Client: The target is the enamine deaminase RidA (YjgF/YER057c/UK114 family) from Actinomycetes.

Target sequence: MRLVFLAGACPLEKDGTTAAVGDYAGQAAKCIETLREALREVGATLEDVVNTRVLVASSQRSDLVAVWEIVKDAFGDHDVPSTLMGVTVLGYEDQLVEIEAIAAVSD

Starting minibinder: SYYYYSVSKKRIKKYAILLIKILYAVMKQEGDPRADKVKALIDKLDGMSKAELFELRQAIIAILRAYAERQAAEGKPNKNIVMLKVKN

Predicted structure:
């Protein structure tokens, strides 16, 4: 059993620009897509995630809820310990969402 | 900052035990004499509130992350923890 610390999944297109500009739920979905790809590289799925940290560039609870609904739906019945945080700003231009995860992967 | 707890106390406790066991293994490998004290935390989890379990879990994660970052910087592999950069 090993822990894999995944650096934050950002909602970027292949050209490095931010996807779904102005769209919290759309950026959350893009972050989930990126997270699934990173997990696949280590032979894991969302079912192997044991912790998430969800960062939302907003002071409005409704924006946090919109993002959380996307994340919760993606994990389905897999009830993962999570922190959901509003932050002032994220690192990429127009970035509204970032998802950090830790996966527990069997050898 | 806003926090949202999405899981039951039982589930948080389950993951805390997993993380403590991994930290114990890492500390034993590093020769840290505090390893047994960390493992003994498992016996104290039933007495903790949901909020306390969450905070303990976050503290253990921070310690494990620090080990992973230091070991990567020193070129010393660890079989129980890995840092992976996400391709965006």
């Amino acid at each position: 059993m090993r822990l894999v610390f995944l650096a934050g999944a950002c909602p970027l297109e292949k050209d490095g620009t931010t996807a779904a500009v102005g769209d919290y739920a759309g950026q959350a979905a893009k972050c989930i897509e990126t997270l699934r790809e990173a997990l696949r590289e280590v032979g894991a799925t969302l079912e192997d995630v044991v912790n998430t940290r969800v960062l939302v560039a907003s002071s409005q609870r409704s924006d946090l809820v919109a993002v959380w609904e996307i994340v919760k739906d993606a994990f389905g019945d897999h009830d993962v310990p999570s922190t959901l945080m509003g932050v002032t700003v994220l690192g990429y231009e127009d970035q509204l969402v970032e998802i950090e995860a830790i996966a527990a992967v069997s050898d | 900052s806003y926090y949202y707890y999405s899981v039951s106390k039982k589930r948080i406790k389950k993951y805390a035990i997993l993380l403590i066991k991994i930290l114990y293994a890492v500390m034993k490998q590093e020769g840290d004499p505090r390893a047994d004290k960390v493992k003994a935390l498992i016996d104290k989890l039933d007495g903790m509130s949901k909020a306390e379990l969450f905070e303990l879990r976050q503290a253990i994660i921070a310690i494990l992350r620090a080990y992973a970052e230091r070991q990567a910087a020193e070129g010393k592999p660890n079989k129980n923890i890995v840092m992976l950069k996400v391709k965006n």

Consultant: Every structure here is predicted, and each verdict on binding comes from scoring the modelled interface, with nothing measured.

Client: How does the binder fare with I81R/V82I/M83R/V86T?

Consultant: It suffers a large predicted loss, so the starting design remains the current lead. Binder I81 and M83 originally rest against target F5, and binder V86 against target L6, A7, G8, A9 and A38. Arginines may suit that nonpolar surface poorly, but the variant cannot be placed reliably and no single mutation can be blamed.

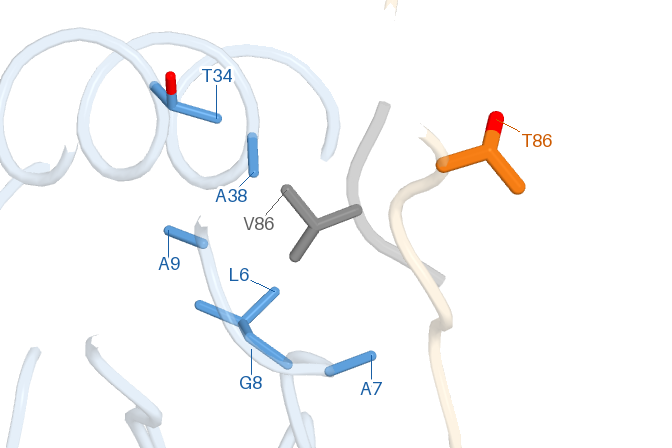
V86T overlaid on the earlier pose near target L6, A9 and A38, with the old side chain gray, the new one orange and target residues blue. These views use one predicted model apiece and draw its polar contacts as dashes; the description keeps to bonds found in a majority of the models.

Client: What about L19F/V82K?

Consultant: That is a predicted gain and becomes the current lead. In the binder's first helix, F19 keeps leucine's contact with target L3 and also reaches target V50, plausibly filling more hydrophobic space. Binder strand residue 82 keeps its backbone hydrogen bonds to target L3 and F5. Either mutation could be responsible.

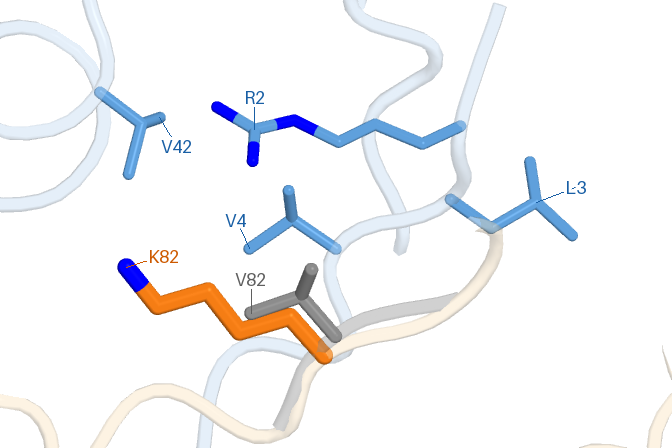
V82K beside target R2, L3, V4 and V42.

Client: What happens with Y15M/A68Y/N80D/M83R?

Consultant: It is far inferior by the score and is dropped. In the current lead, binder Y15 lies against target V50 and P81, binder A68 and M83 touch target F5, and binder N80 bonds to the backbone of target L3. Crowding or charge near F5 might be the trouble, though the variant has no trustworthy pose to confirm it.

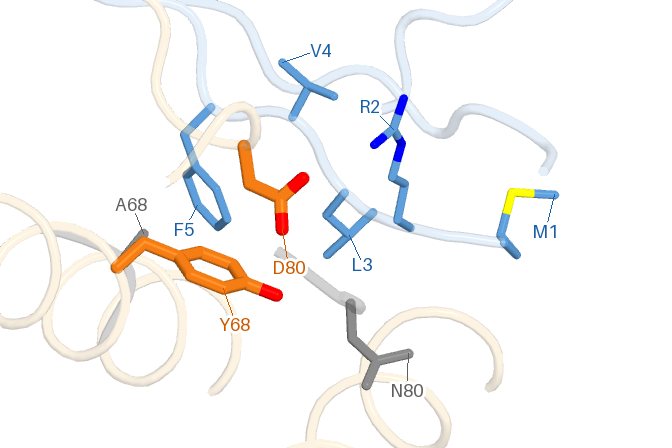
N80D and A68Y overlaid on the earlier pose, with target residues M1 through F5.

Client: And S1V/V7S/Y15Q/F19Y?

Consultant: These are predicted to impair binding severely, and none is kept. Before mutation, binder S1 bonds to the backbone of target G86, while binder V7, Y15 and F19 together cover target D79, P81, V50 and L3. More polar side chains could weaken that cover, but the new arrangement is too uncertain to read.

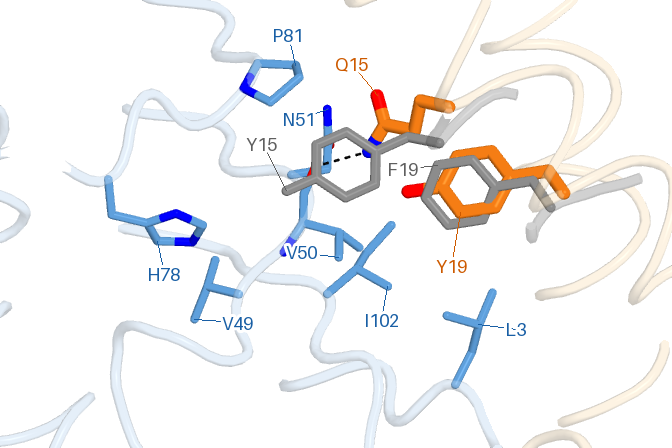
F19Y and Y15Q near target L3, V50, P81 and I102.

Client: What does I22T do alone?

Consultant: It is predicted to improve binding and joins the current lead. This first-helix position touches target L3 with either side chain, so the smaller, more polar threonine suffices. The only new feature is binder K82 approaching the like-charged target R2, so the contacts do not explain the gain.

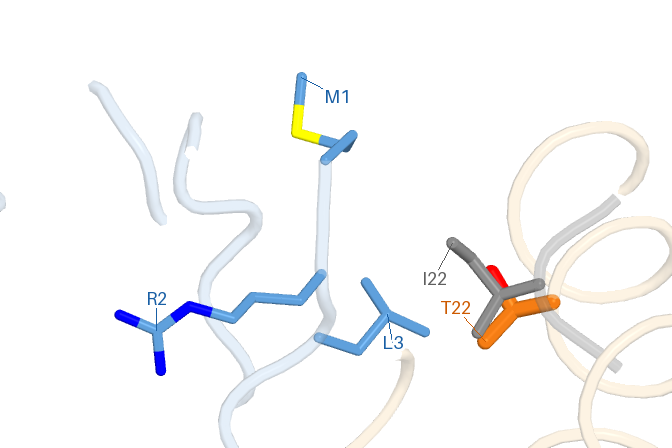
I22T beside target M1, R2 and L3.

Client: How does Y5M/K79E/N80Y/K87N compare?

Consultant: It is superior by the score, and all four mutations carry forward. Binder loop residue Y5 has no stable contact, whereas M5 nestles against target W68, S82 and L84 and forms a backbone hydrogen bond with that serine. Binder positions 79 and 87 stay peripheral, and 80 keeps its backbone bond to target L3. Flexible, nonpolar methionine is a plausible contributor, although it is not tested alone.

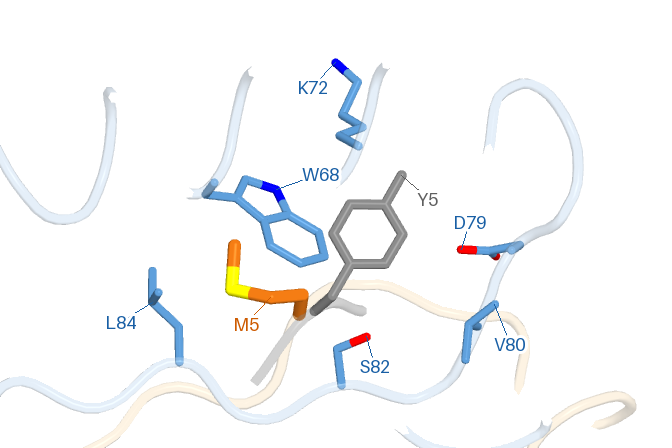
Y5M near target W68, S82 and L84.

Client: What comes of V7E/Y15M/K82Y?

Consultant: A large predicted loss, leaving the current lead in place. Binder V7 contacts target D79, V80 and P81, but E7 retains only the proline, perhaps because the aspartate repels it. Binder M15 merely grazes target V50 and P81, where the tyrosine ring sits closely. Binder Y82 adds contact with target V4, evidently without compensating.

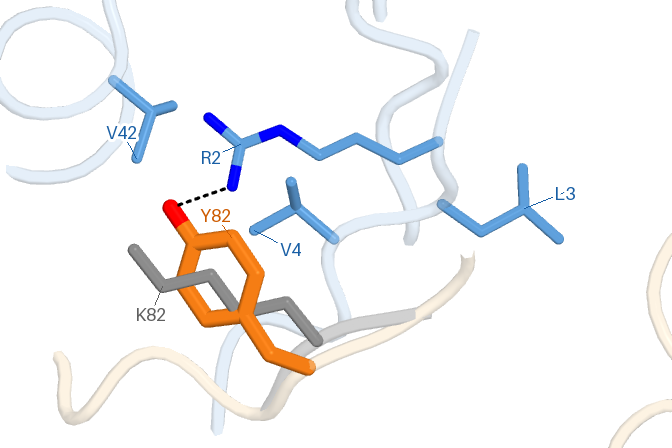
K82Y alongside target R2, L3, V4 and V42.

Client: What is the effect of Y80G?

Consultant: It is predicted to impair binding, so tyrosine stays. The backbone bond from this binder loop position to target L3 survives, though binder F19 loses contact with target I102. Glycine may make the approach to the binder's strand too flexible.

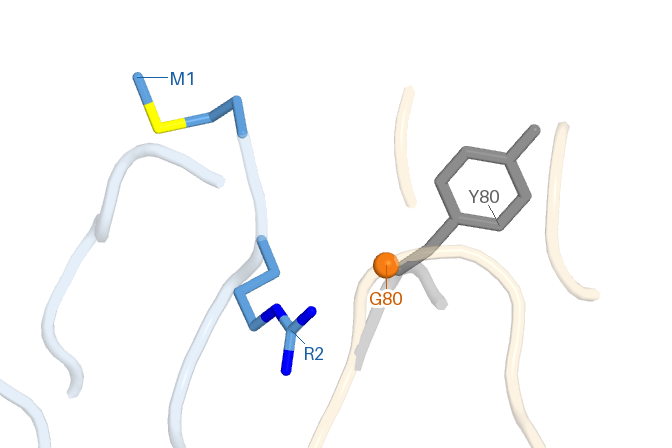
Y80G next to target M1 and R2.

Client: Where does Y4P/I61Y/L64I land?

Consultant: Far below the current lead by the score, so it is set aside. In the binder's third helix, I61 normally meets target N51 and I102, and binder L64 meets target F5. Tyrosine might overfill its space, and proline might distort the binder loop near target S82 and T83. Without a dependable pose, both ideas are conjecture.

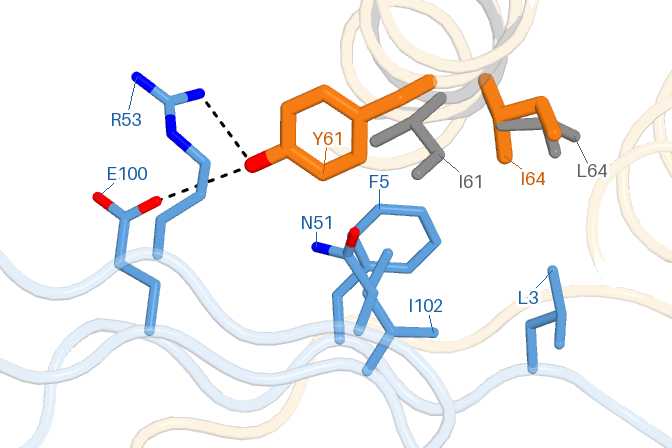
I61Y and L64I near target F5, N51 and I102.

Client: How about R11K/L18I/N78M/Y80A?

Consultant: This variant is inferior by the score and is not adopted. Binder K11 trades arginine's hydrogen bond to the target D79 backbone for a salt bridge with D79 and a hydrogen bond to target H78. Binder residue 18 shifts from target L3 to M1, residue 78 loses a faint touch on target R2, and A80 keeps the backbone bond. Leaving L3 or removing the tyrosine may outweigh the new charge pair.

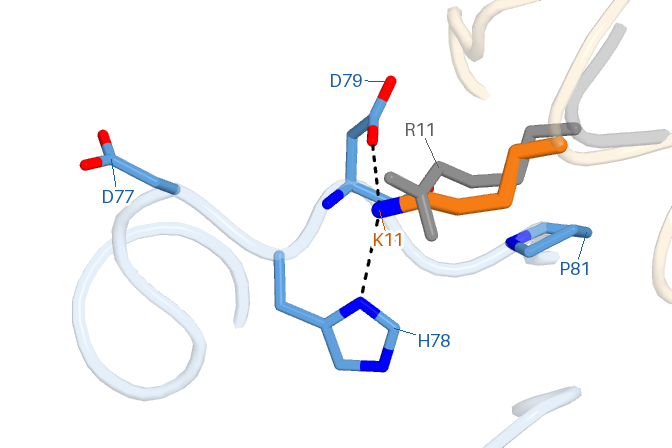
R11K beside target H78, D79 and P81.

Client: And Y2F/L18A?

Consultant: The pair brings a predicted loss and is discarded. Binder F2 contacts target T83 and M85 just as tyrosine does. In the first helix, however, binder A18 gives up leucine's contact with target L3 and only brushes target M1, making the shorter side chain the likelier cause.

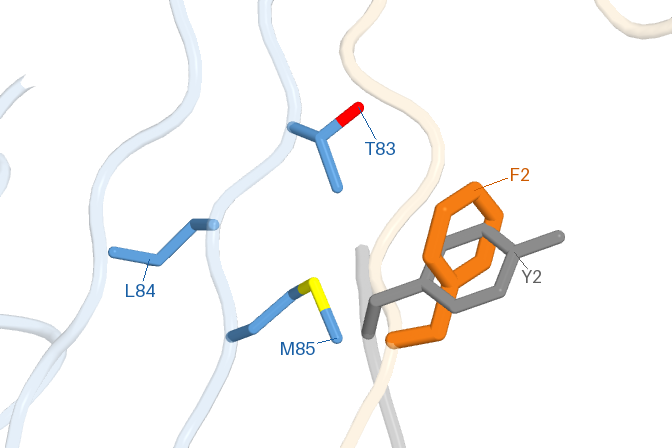
Y2F with target T83, L84 and M85.

Client: What does F19H/K82E give?

Consultant: Essentially no change in the score, so the current lead stands. Binder E82 turns a like-charge encounter with target R2 into a salt bridge. Meanwhile, binder H19 largely loses phenylalanine's hold on target L3, V50 and I102. Better charge pairing and poorer hydrophobic packing may cancel out.

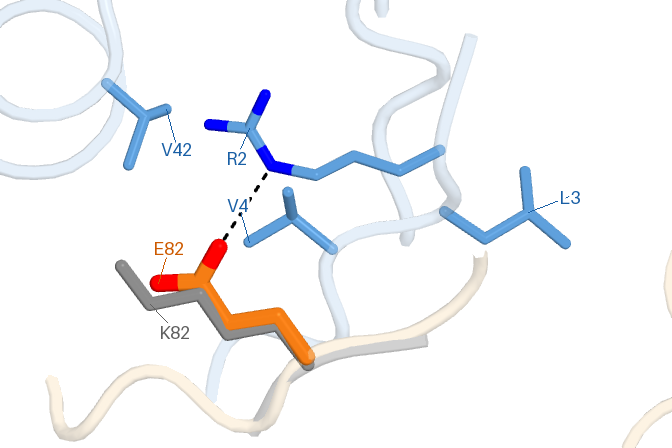
K82E near target R2, L3 and V4.

Client: How does R57N/I81V/L84K turn out?

Consultant: It yields a predicted gain and becomes the current lead. On the binder strand, L84 contacts target V4, L6 and A38. Its replacement K84 keeps the backbone bonds to target F5 and A7, lies along target L6 and V42, and forms a salt bridge with target E41. Lysine seems well suited, with a nonpolar stem and a charged tip. Binder V81 still touches target F5, while N57 gives up arginine's contacts with target N51 and P81. The three effects cannot be separated.

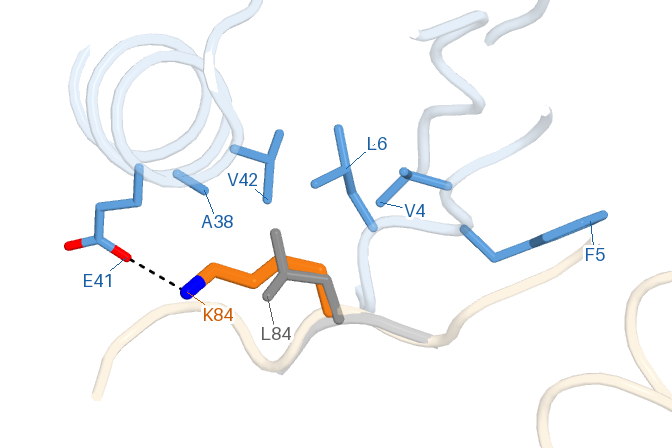
L84K among target L6, A38, E41 and V42.

Client: What about Y3M/Y15F/L18S/Q58V?

Consultant: Predicted binding is greatly impaired, and the variant is rejected. Binder residue 3 switches its backbone bond from target L84 to S82, and binder S1 takes over at target L84, suggesting that the loop slides along the surface. Binder S18 loses target L3, F15 preserves the contacts with target V50 and P81, and V58 loses only marginal ones. The slide and the serine are both suspects.

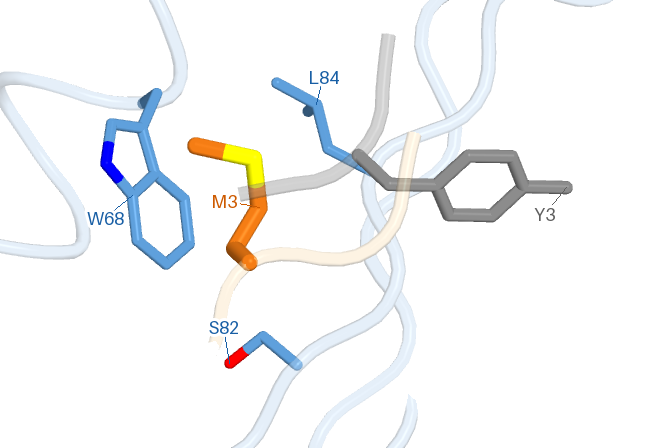
Y3M near target W68, S82 and L84, with the old binder overlaid on the new pose.

Client: What is the verdict on L64F/K84E?

Consultant: It is markedly inferior by the score, so neither mutation stays. Binder E84 keeps the backbone bonds but loses the salt bridge, putting a negative charge near target E41. Binder F64 reaches target L3 as well as F5, and binder R65 ends up near the like-charged target R53. Charge reversal is a reasonable explanation, though the bulkier ring may contribute.

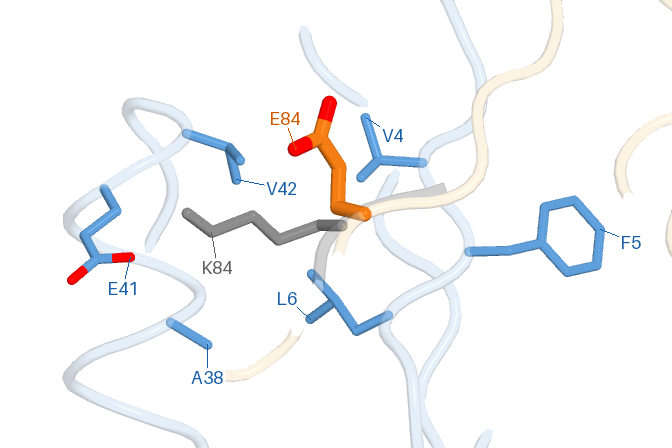
K84E among target V4, L6, E41 and V42.

Client: And Y2F/I61L/K82I/M83I?

Consultant: The score is about level, and the current lead is retained. Binder F2 settles against target T83, L61 adds target F5 to its partners, and I82 contacts target R2 while keeping its backbone bonds. Binder I83 meets target F5 as methionine does. These nonpolar replacements appear tolerated together, although binder Y3 loses its backbone bond to target L84.

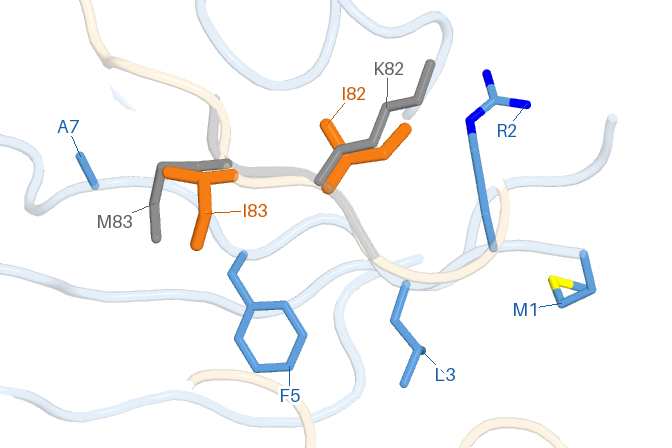
K82I and M83I beside target R2, L3, F5 and A7.

Client: How does M5Q/F54L/V81W do?

Consultant: It shows a large predicted loss and is not carried forward. Binder Q5 loses methionine's contact with target S82, and L54 loses phenylalanine's light touch on target S82 and T83. The backbone bonds of the binder's N-terminal loop also rearrange. Binder W81 still meets target F5, so any penalty from its bulk is not evident in the contacts.

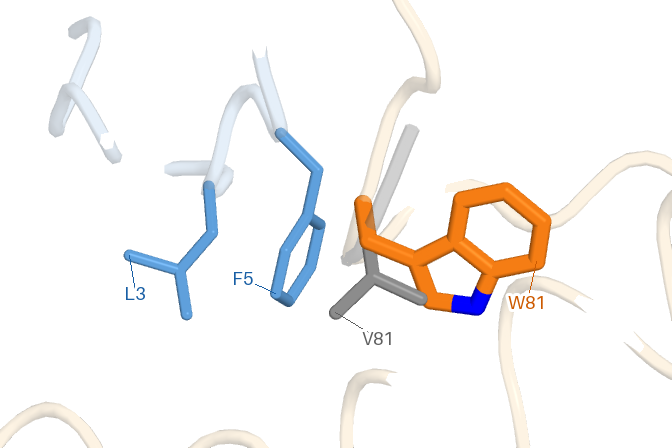
V81W next to target L3 and F5.

Client: Which design is best overall?

Consultant: The one carrying Y5M/L19F/I22T/R57N/K79E/N80Y/I81V/V82K/L84K/K87N. It is far superior to the start by the score, and its interface is predicted with confidence.

Final sequence: SYYYMSVSKKRIKKYAILFIKTLYAVMKQEGDPRADKVKALIDKLDGMSKAELFELNQAIIAILRAYAERQAAEGKPNEYVKMKKVNN

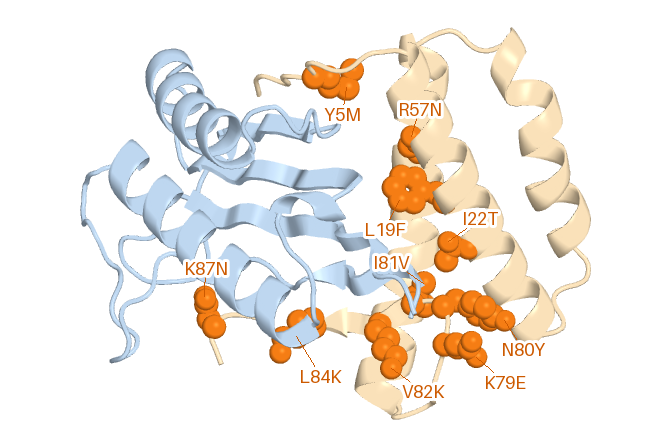
The whole final complex, with the target pale blue, the binder pale orange and side chains that differ from the start as orange spheres.

Client: What does this target want from a binder?

Consultant: The predictions favor backbone pairing of binder positions 80, 82 and 84 with target L3, F5 and A7. Position 82 accepts varied side chains, while 80 does better with tyrosine than glycine. At 84, the favored design has a lysine that reaches target E41.

They also favor nonpolar cover around that pairing. Binder L64, V81 and M83 surround target F5, I61 meets target I102, and V86 sits against target L6 and A38. From the binder's first helix, a leucine at 18 and aromatic rings at 15 and 19 cover target L3, V50 and P81, with threonine preferred to isoleucine at 22. Binder M5 and V7 supply nonpolar contacts along target residues 79 to 82, and binder R11 and R65 meet target D79 and E100, respectively.

The predictions argue against arginine at binder 81 or 83, glutamate at 7 or 84, short side chains at 18, and losing the ring at 15. Variants with large aromatics at 61, 64, 68 or 81 also score poorly. These warnings come from combined mutations, so each is an inference about predicted binding.